Side-chain swaps in a minibinder against a MarR family regulator

The starting design was a 65-residue minibinder, two helices joined by a loop, set against a MarR family winged helix-turn-helix transcriptional regulator from Oligoflexus. Both helices lay along a helix near the target's N-terminus, while the end of the first helix and the loop reached a neighbouring surface. All structures were computed, and every statement about binding rests on a prediction rather than a measurement.

Target sequence: MKTMTEARSSHCHSILNSFRRLVSTLHVASRQAEKQLGMSTAQLFALQKLQDGRKRSLNELALLTHTHQSSLSVVVRKLVDKGMIQSSPAPEDSRRLLLHLTAKGRRVLEKASTSVPDRLLEALAAMKPRDQMELDRLLSELLERAAMGDMKVELFFEYDENKNKEERHEQRG

Starting binder sequence: SNADRLLAGMVPALLPMAAAQFYLYWPDPADDDDEDIRKARKRAYKLFDEAEDEFNELFDELEAQ

A model of the two together, with the target as the first chain:
């Protein structure tokens, strides 16, 4: 009885450890981007969405990065200041700005390590199709049972938001 | 049980890791002009490391049983 109970418990914590390892992999990638390129993950992701050479509006880029336009505009301004993205007026409406990579931005992307999304996609593609389908089913069931299928995810800047807000408000000049 | 206690502690440790990493997603690490951002990044790295250490301690203790 105890052995069977502990076997069930070890599978649960092993699965939780797998989730930890995914988050830790993202963290390691963020540290590497900071150390090697002086860039945040948001900056790299935004550059990657311009990699195909298409010019995109801020709103289109925000949709592609799944972020609010106001948050992304800060990221884009930094990338423009770094000379990695350039804006130009749209031919049909000069009030509409379009974003595209500069030569410098493209070179930075070439130096970036293989991203966590790319490594994860390669690993998934290497799994047998039957195993991919079963993994998808099990993860979906877990999220359904945890009631996460109905959750809105508004996580960016949610951590410690009140402290950041208070610190800005206390700047009296 | 002791195993249930350890397992229940692992979820709360995972949440600060995820929150810290989602915060670290945004700020420009080269931005030296904003002291508040620099301090918040340092706190987020510390929170991540502390939460991961807590998770690993619980995981290692559970594995030893």

Each mutant was made from, and compared with, the current lead, meaning the best design up to that point.

The first mutant combined M to W at position 17 with D to H at position 36. M17, in the first helix, rested against target R20 and V23, while D36 had no stable contact. The mutant was predicted to bind far worse and could not be placed reliably on the target. Tryptophan may have been too bulky for the site, although the swaps were not separated.

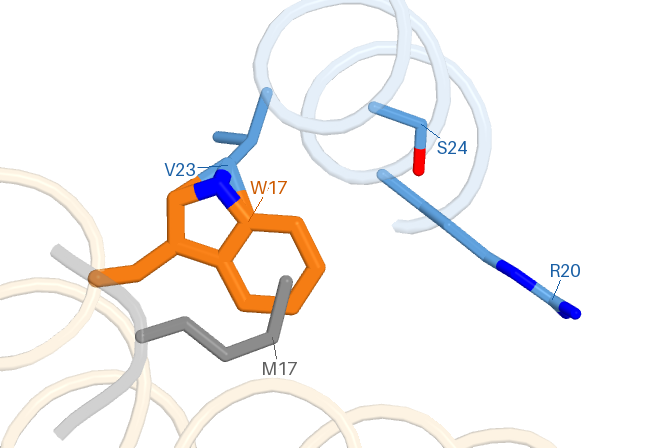
M to W at position 17 beside target R20, V23 and S24, with the old side chain gray, the new one orange and target residues blue. Throughout, dashed lines are the polar contacts of just the one model drawn; some don't hold up in repeat predictions, and the text doesn't count them.

The second mutant carried D to Y at position 28 and D to N at position 36. Loop residue D28 touched target Q43 and formed a salt bridge with target K82. Predicted binding was far worse, with no dependable arrangement of the complex. Losing the negative charge beside a lysine was a plausible cause, though both mutants so far had also removed D36.

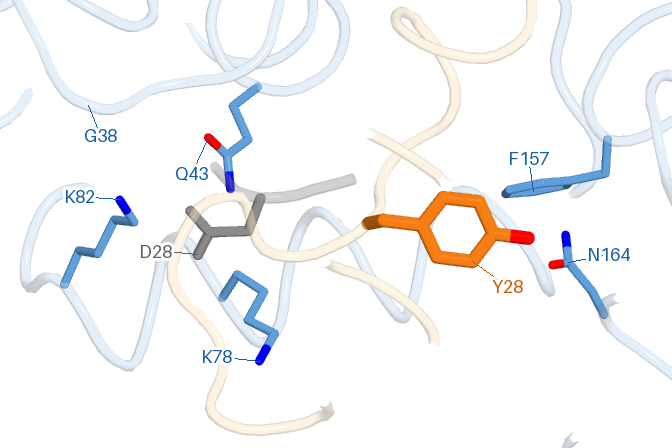
D to Y at position 28, overlaid on the earlier pose, near target Q43, K78 and K82.

Next came P to S at position 12 and L to F at position 62. P12 made no lasting contact, and L62, in the second helix, lay against target H13. This mutant was predicted to bind better and became the current lead. F62 reached target S9 as well as H13, S12 stayed clear of the target, and binder D49 lost its salt bridge to target R31. The ring may have covered more surface, or removing proline may have steadied the first helix.

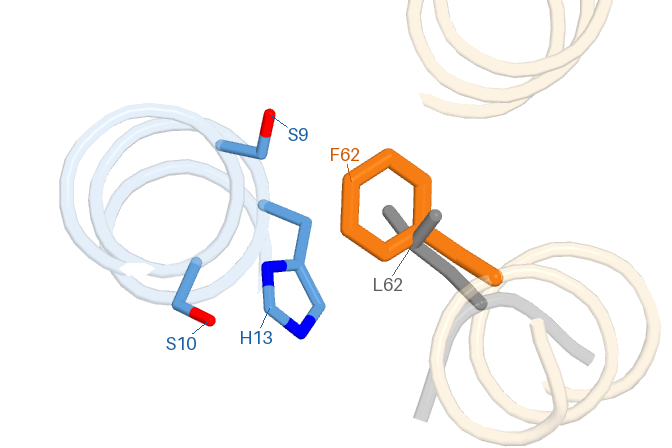
L to F at position 62, with target S9, S10 and H13.

The fourth mutant paired A to G at position 19 with E to Y at position 63. A19 had no regular target partner, whereas E63 lay against target H13 and hydrogen-bonded to it. The pair was predicted to bind far worse, and no trustworthy pose emerged. Glycine could have loosened the helix, and tyrosine could have cost the hydrogen bond.

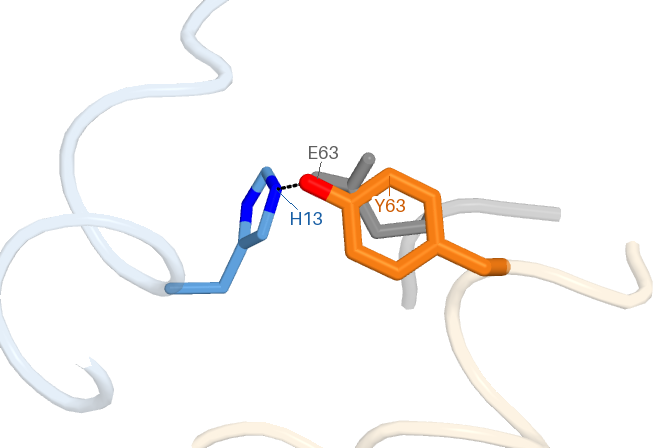
E to Y at position 63, with target H13.

A single swap followed, D to L at position 34, a loop site without consistent target contact. It was predicted to bind worse. Leucine found no stable partner either, so the contacts did not explain the result.

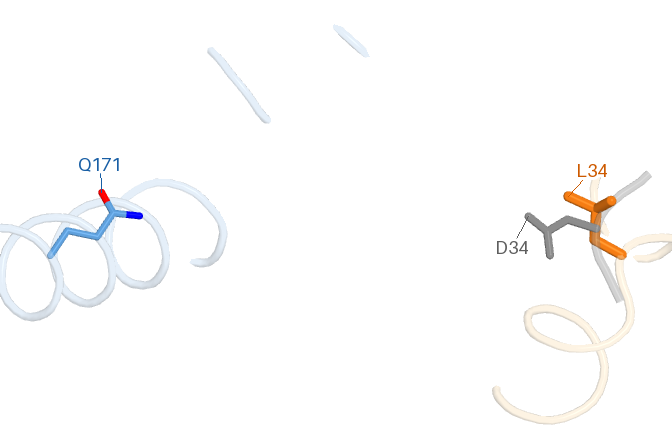
D to L at position 34, with target Q171.

The sixth mutant joined D to Y at position 34 with E to Y at position 63, replacing the same loop aspartate and the glutamate bonded to target H13. The prediction was for worse binding. Y34 made no lasting contact, and Y63 only grazed the histidine. The lost hydrogen bond may have mattered, but replacing D34 alone had already proved unfavorable.

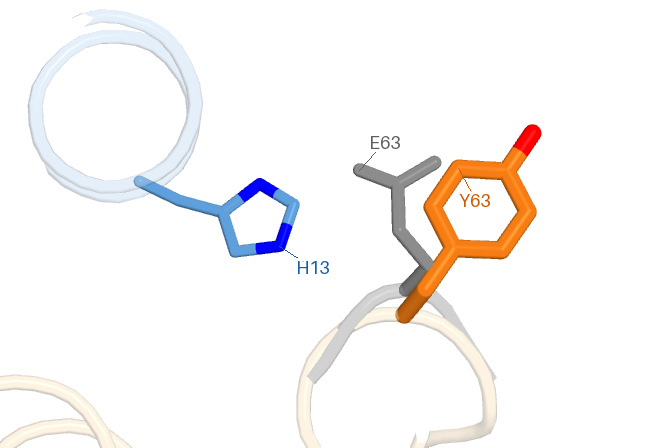
Target H13 beside the swap of E to Y at position 63.

In the seventh mutant, E to M at position 52 accompanied F to L at position 55. E52 formed a salt bridge with target R20 and a hydrogen bond with target S24, while F55 covered target L16, N17 and R20. It was predicted to bind far worse and lacked a reliable pose. Removing both a complementary charge and a broad ring probably left the arginine poorly matched.

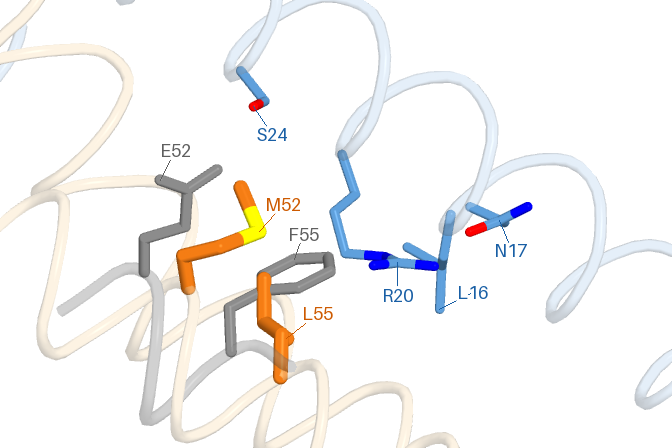
E to M at position 52 and F to L at position 55, with target L16, N17, R20 and S24.

The eighth mutant was D to A at position 49, where the aspartate now only brushed target H27 and R31. Predicted to bind better, it became the current lead. A49 had no steady contact, although binder W26 gained one with target F157. Alanine favors helices more than aspartate does, so it may have stabilized the second helix at little cost to the interface.

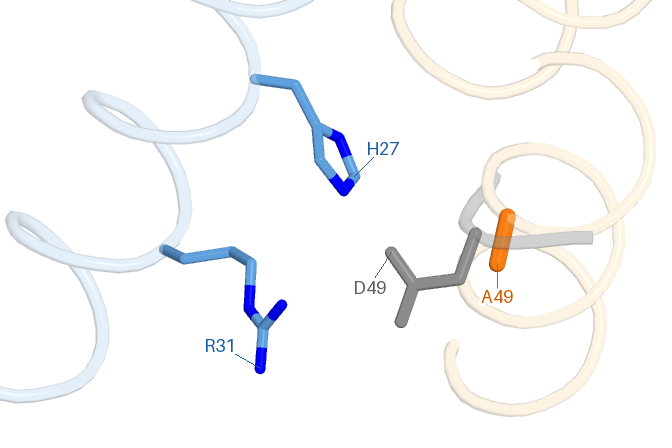
D to A at position 49, with target H27 and R31.

The ninth mutant combined V to A at position 11 with P to V at position 27. V11 sat against target L16, and P27 skimmed target S40 and Y159. This design was predicted to bind better, and both swaps were carried forward. A11 still met L16, and V27 lightly touched S40. Binder Y25 gained a backbone hydrogen bond to target T41 and D28 a salt bridge to target K78, while W26 lost its hydrogen bond to target S40 and D28 its packing against target Q43. Removing proline may have let the loop settle differently, but neither swap was tested alone.

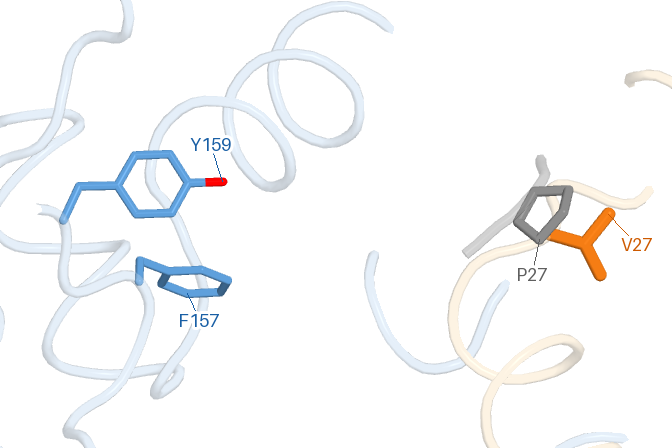
P to V at position 27, with target F157 and Y159.

The tenth mutant carried M to Q at position 10 and D to K at position 53. M10 leaned on target H13, and D53 had no stable contact. It was predicted to bind worse. Q10 hydrogen-bonded to the histidine, while target R20 lost its packing with binder E52 and its hydrogen bond with binder N56. Either the polar glutamine or the charge reversal could have been responsible.

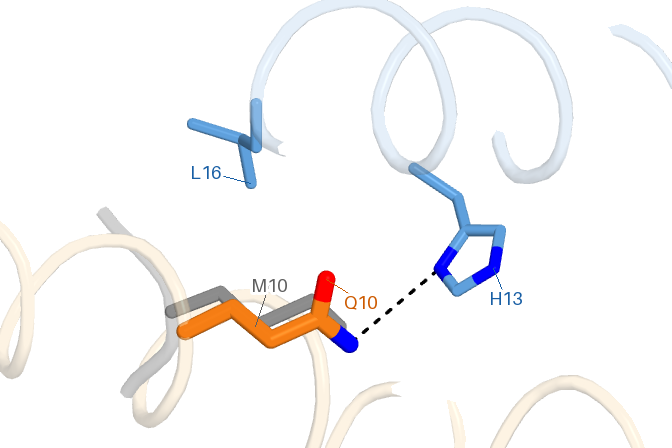
M to Q at position 10, with target H13 and L16.

The eleventh mutant took M to Q at position 10 alone, again replacing the methionine against target H13. Binding was predicted to be worse, so this swap was sufficient for a loss. Q10 again hydrogen-bonded to H13, binder N56 again lost its bond to target R20, and binder L7 gained contact with target L16. Nonpolar packing apparently suited this site better than an added hydrogen bond.

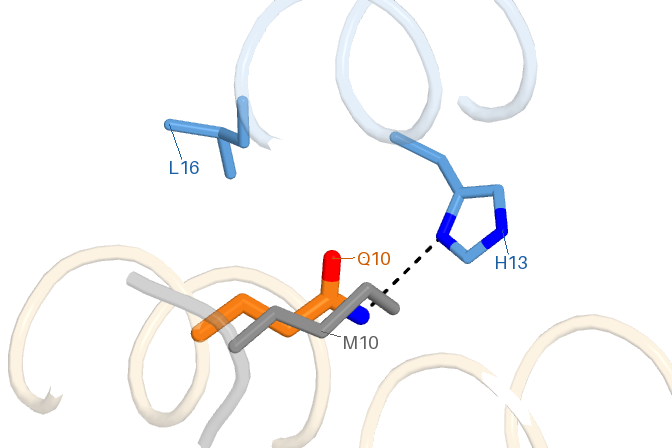
Target H13 and L16 around the swap of M to Q at position 10.

Then came L to Q at position 24 with E to H at position 52. L24 grazed target H27, and E52 held target R20 and S24. The mutant was predicted to bind far worse. Q24 scarcely reached target E34, and H52 hydrogen-bonded to R20 and S24 without the salt bridge. Binder N56 lost its bond to R20, and binder P29 its contact with target S40. As in the seventh mutant, the missing negative charge at position 52 was a likely cause, though both cases involved a second swap.

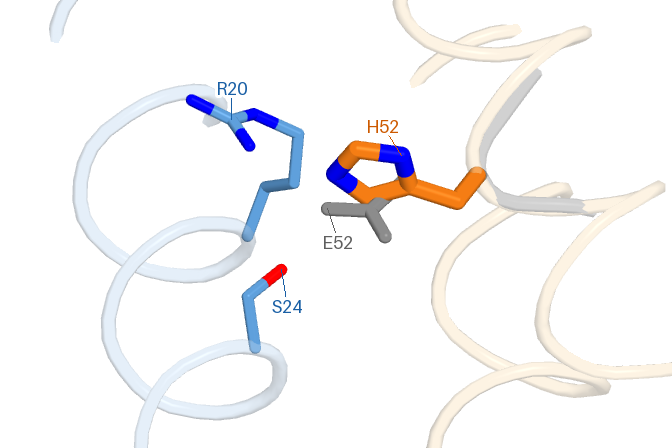
E to H at position 52, with target R20 and S24.

The thirteenth mutant paired P to L at position 29 with F to Q at position 59. P29 nestled against target E34, G38, M39 and S40, and F59 against target H13 and N17. Far worse binding was predicted, with no credible placement on the target. A reshaped loop, the loss of aromatic packing, or both could account for this.

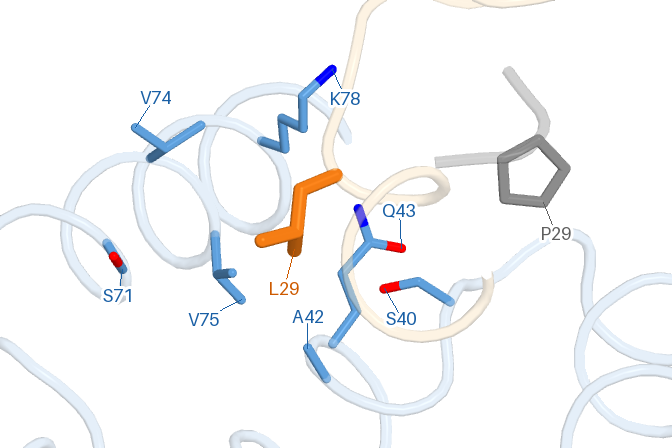
P to L at position 29, overlaid on the earlier pose, near target S40, A42, Q43 and K78.

The fourteenth mutant, A to T at position 3, altered a residue in marginal contact with target S9. It was predicted to bind about as well as the current lead and was not kept. Threonine touched S9 just as lightly, suggesting that this peripheral site contributed little.

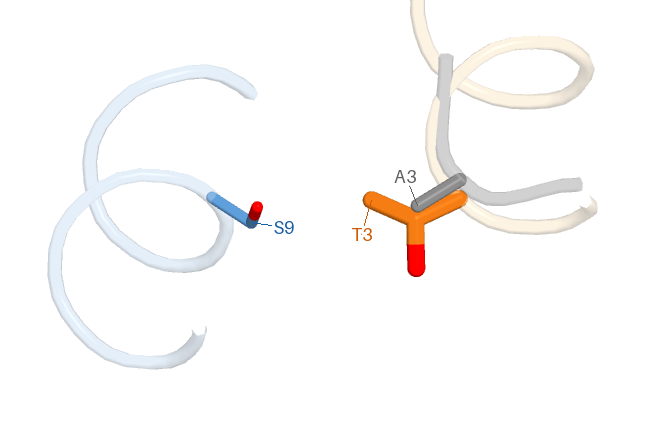
A to T at position 3, with target S9.

The swap of D to N at position 31 replaced a loop residue that formed a salt bridge with target K78. This mutant was predicted to bind worse. N31 hardly met the lysine, and because asparagine is close to aspartate in size, the lost charge was the likely reason.

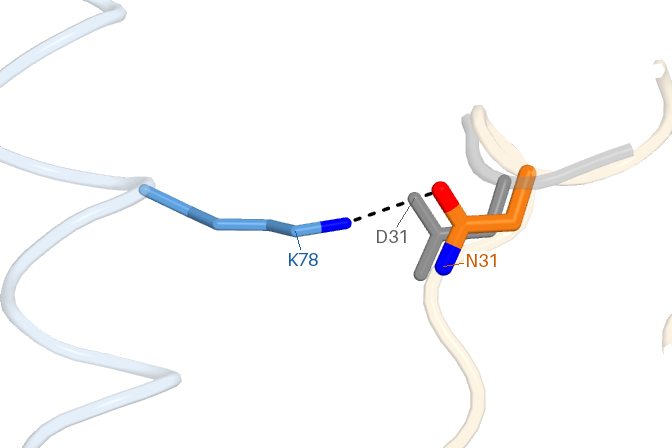
D to N at position 31, with target K78.

The sixteenth mutant combined L to F at position 24 with F to M at position 62. L24 skimmed target H27, while F62 by now covered target S9, S10 and H13. The design was predicted to bind worse. F24 settled against H27, but M62 retained only H13. Binder Q21 gained a hydrogen bond to the backbone of target L26, and binder F48 lost contact with target S24. The reduced coverage at position 62 may have outweighed the gains.

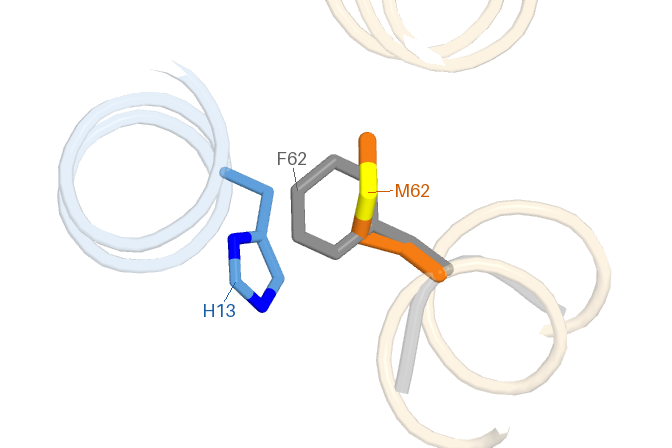
F to M at position 62 beside target H13, with the old binder overlaid on the new pose.

The best design overall was therefore the ninth mutant, carrying V to A at position 11, P to S at position 12, P to V at position 27, D to A at position 49 and L to F at position 62. It was predicted to bind far better than the starting design, with a confidently modelled interface.

Final binder sequence: SNADRLLAGMASALLPMAAAQFYLYWVDPADDDDEDIRKARKRAYKLFAEAEDEFNELFDEFEAQ

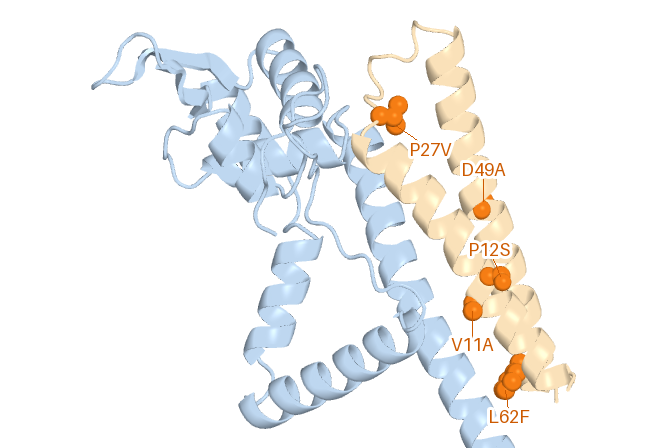
The final complex, with the target pale blue, the binder pale orange and side chains that differ from the start as orange spheres.

The predictions favored a binder that covered the target helix from S9 to R31 with nonpolar side chains: L7, M10, A11, L14 and M17 on one binder helix, and the aromatic Y45, F48, F55, F59 and F62 on the other. Polar partners completed this surface, with E52 and N56 at target R20, E63 at target H13, and Q21 at target H27 and S30. Around the loop, binder Y25, W26 and P29 supplied packing, and the acidic D28 and D31 met the target's K78 and K82 patch. Away from the main contacts, the favored design had alanine at position 49 and no proline at 12 or 27.

Single swaps argued against glutamine at binder position 10, neutral asparagine at 31 and leucine at 34. With less certainty, because the swaps came in pairs, the predictions also disfavored removing the acids at 28, 52 and 63, removing the rings at 55, 59 and 62, placing tryptophan at 17 or glycine at 19, and replacing the proline at 29.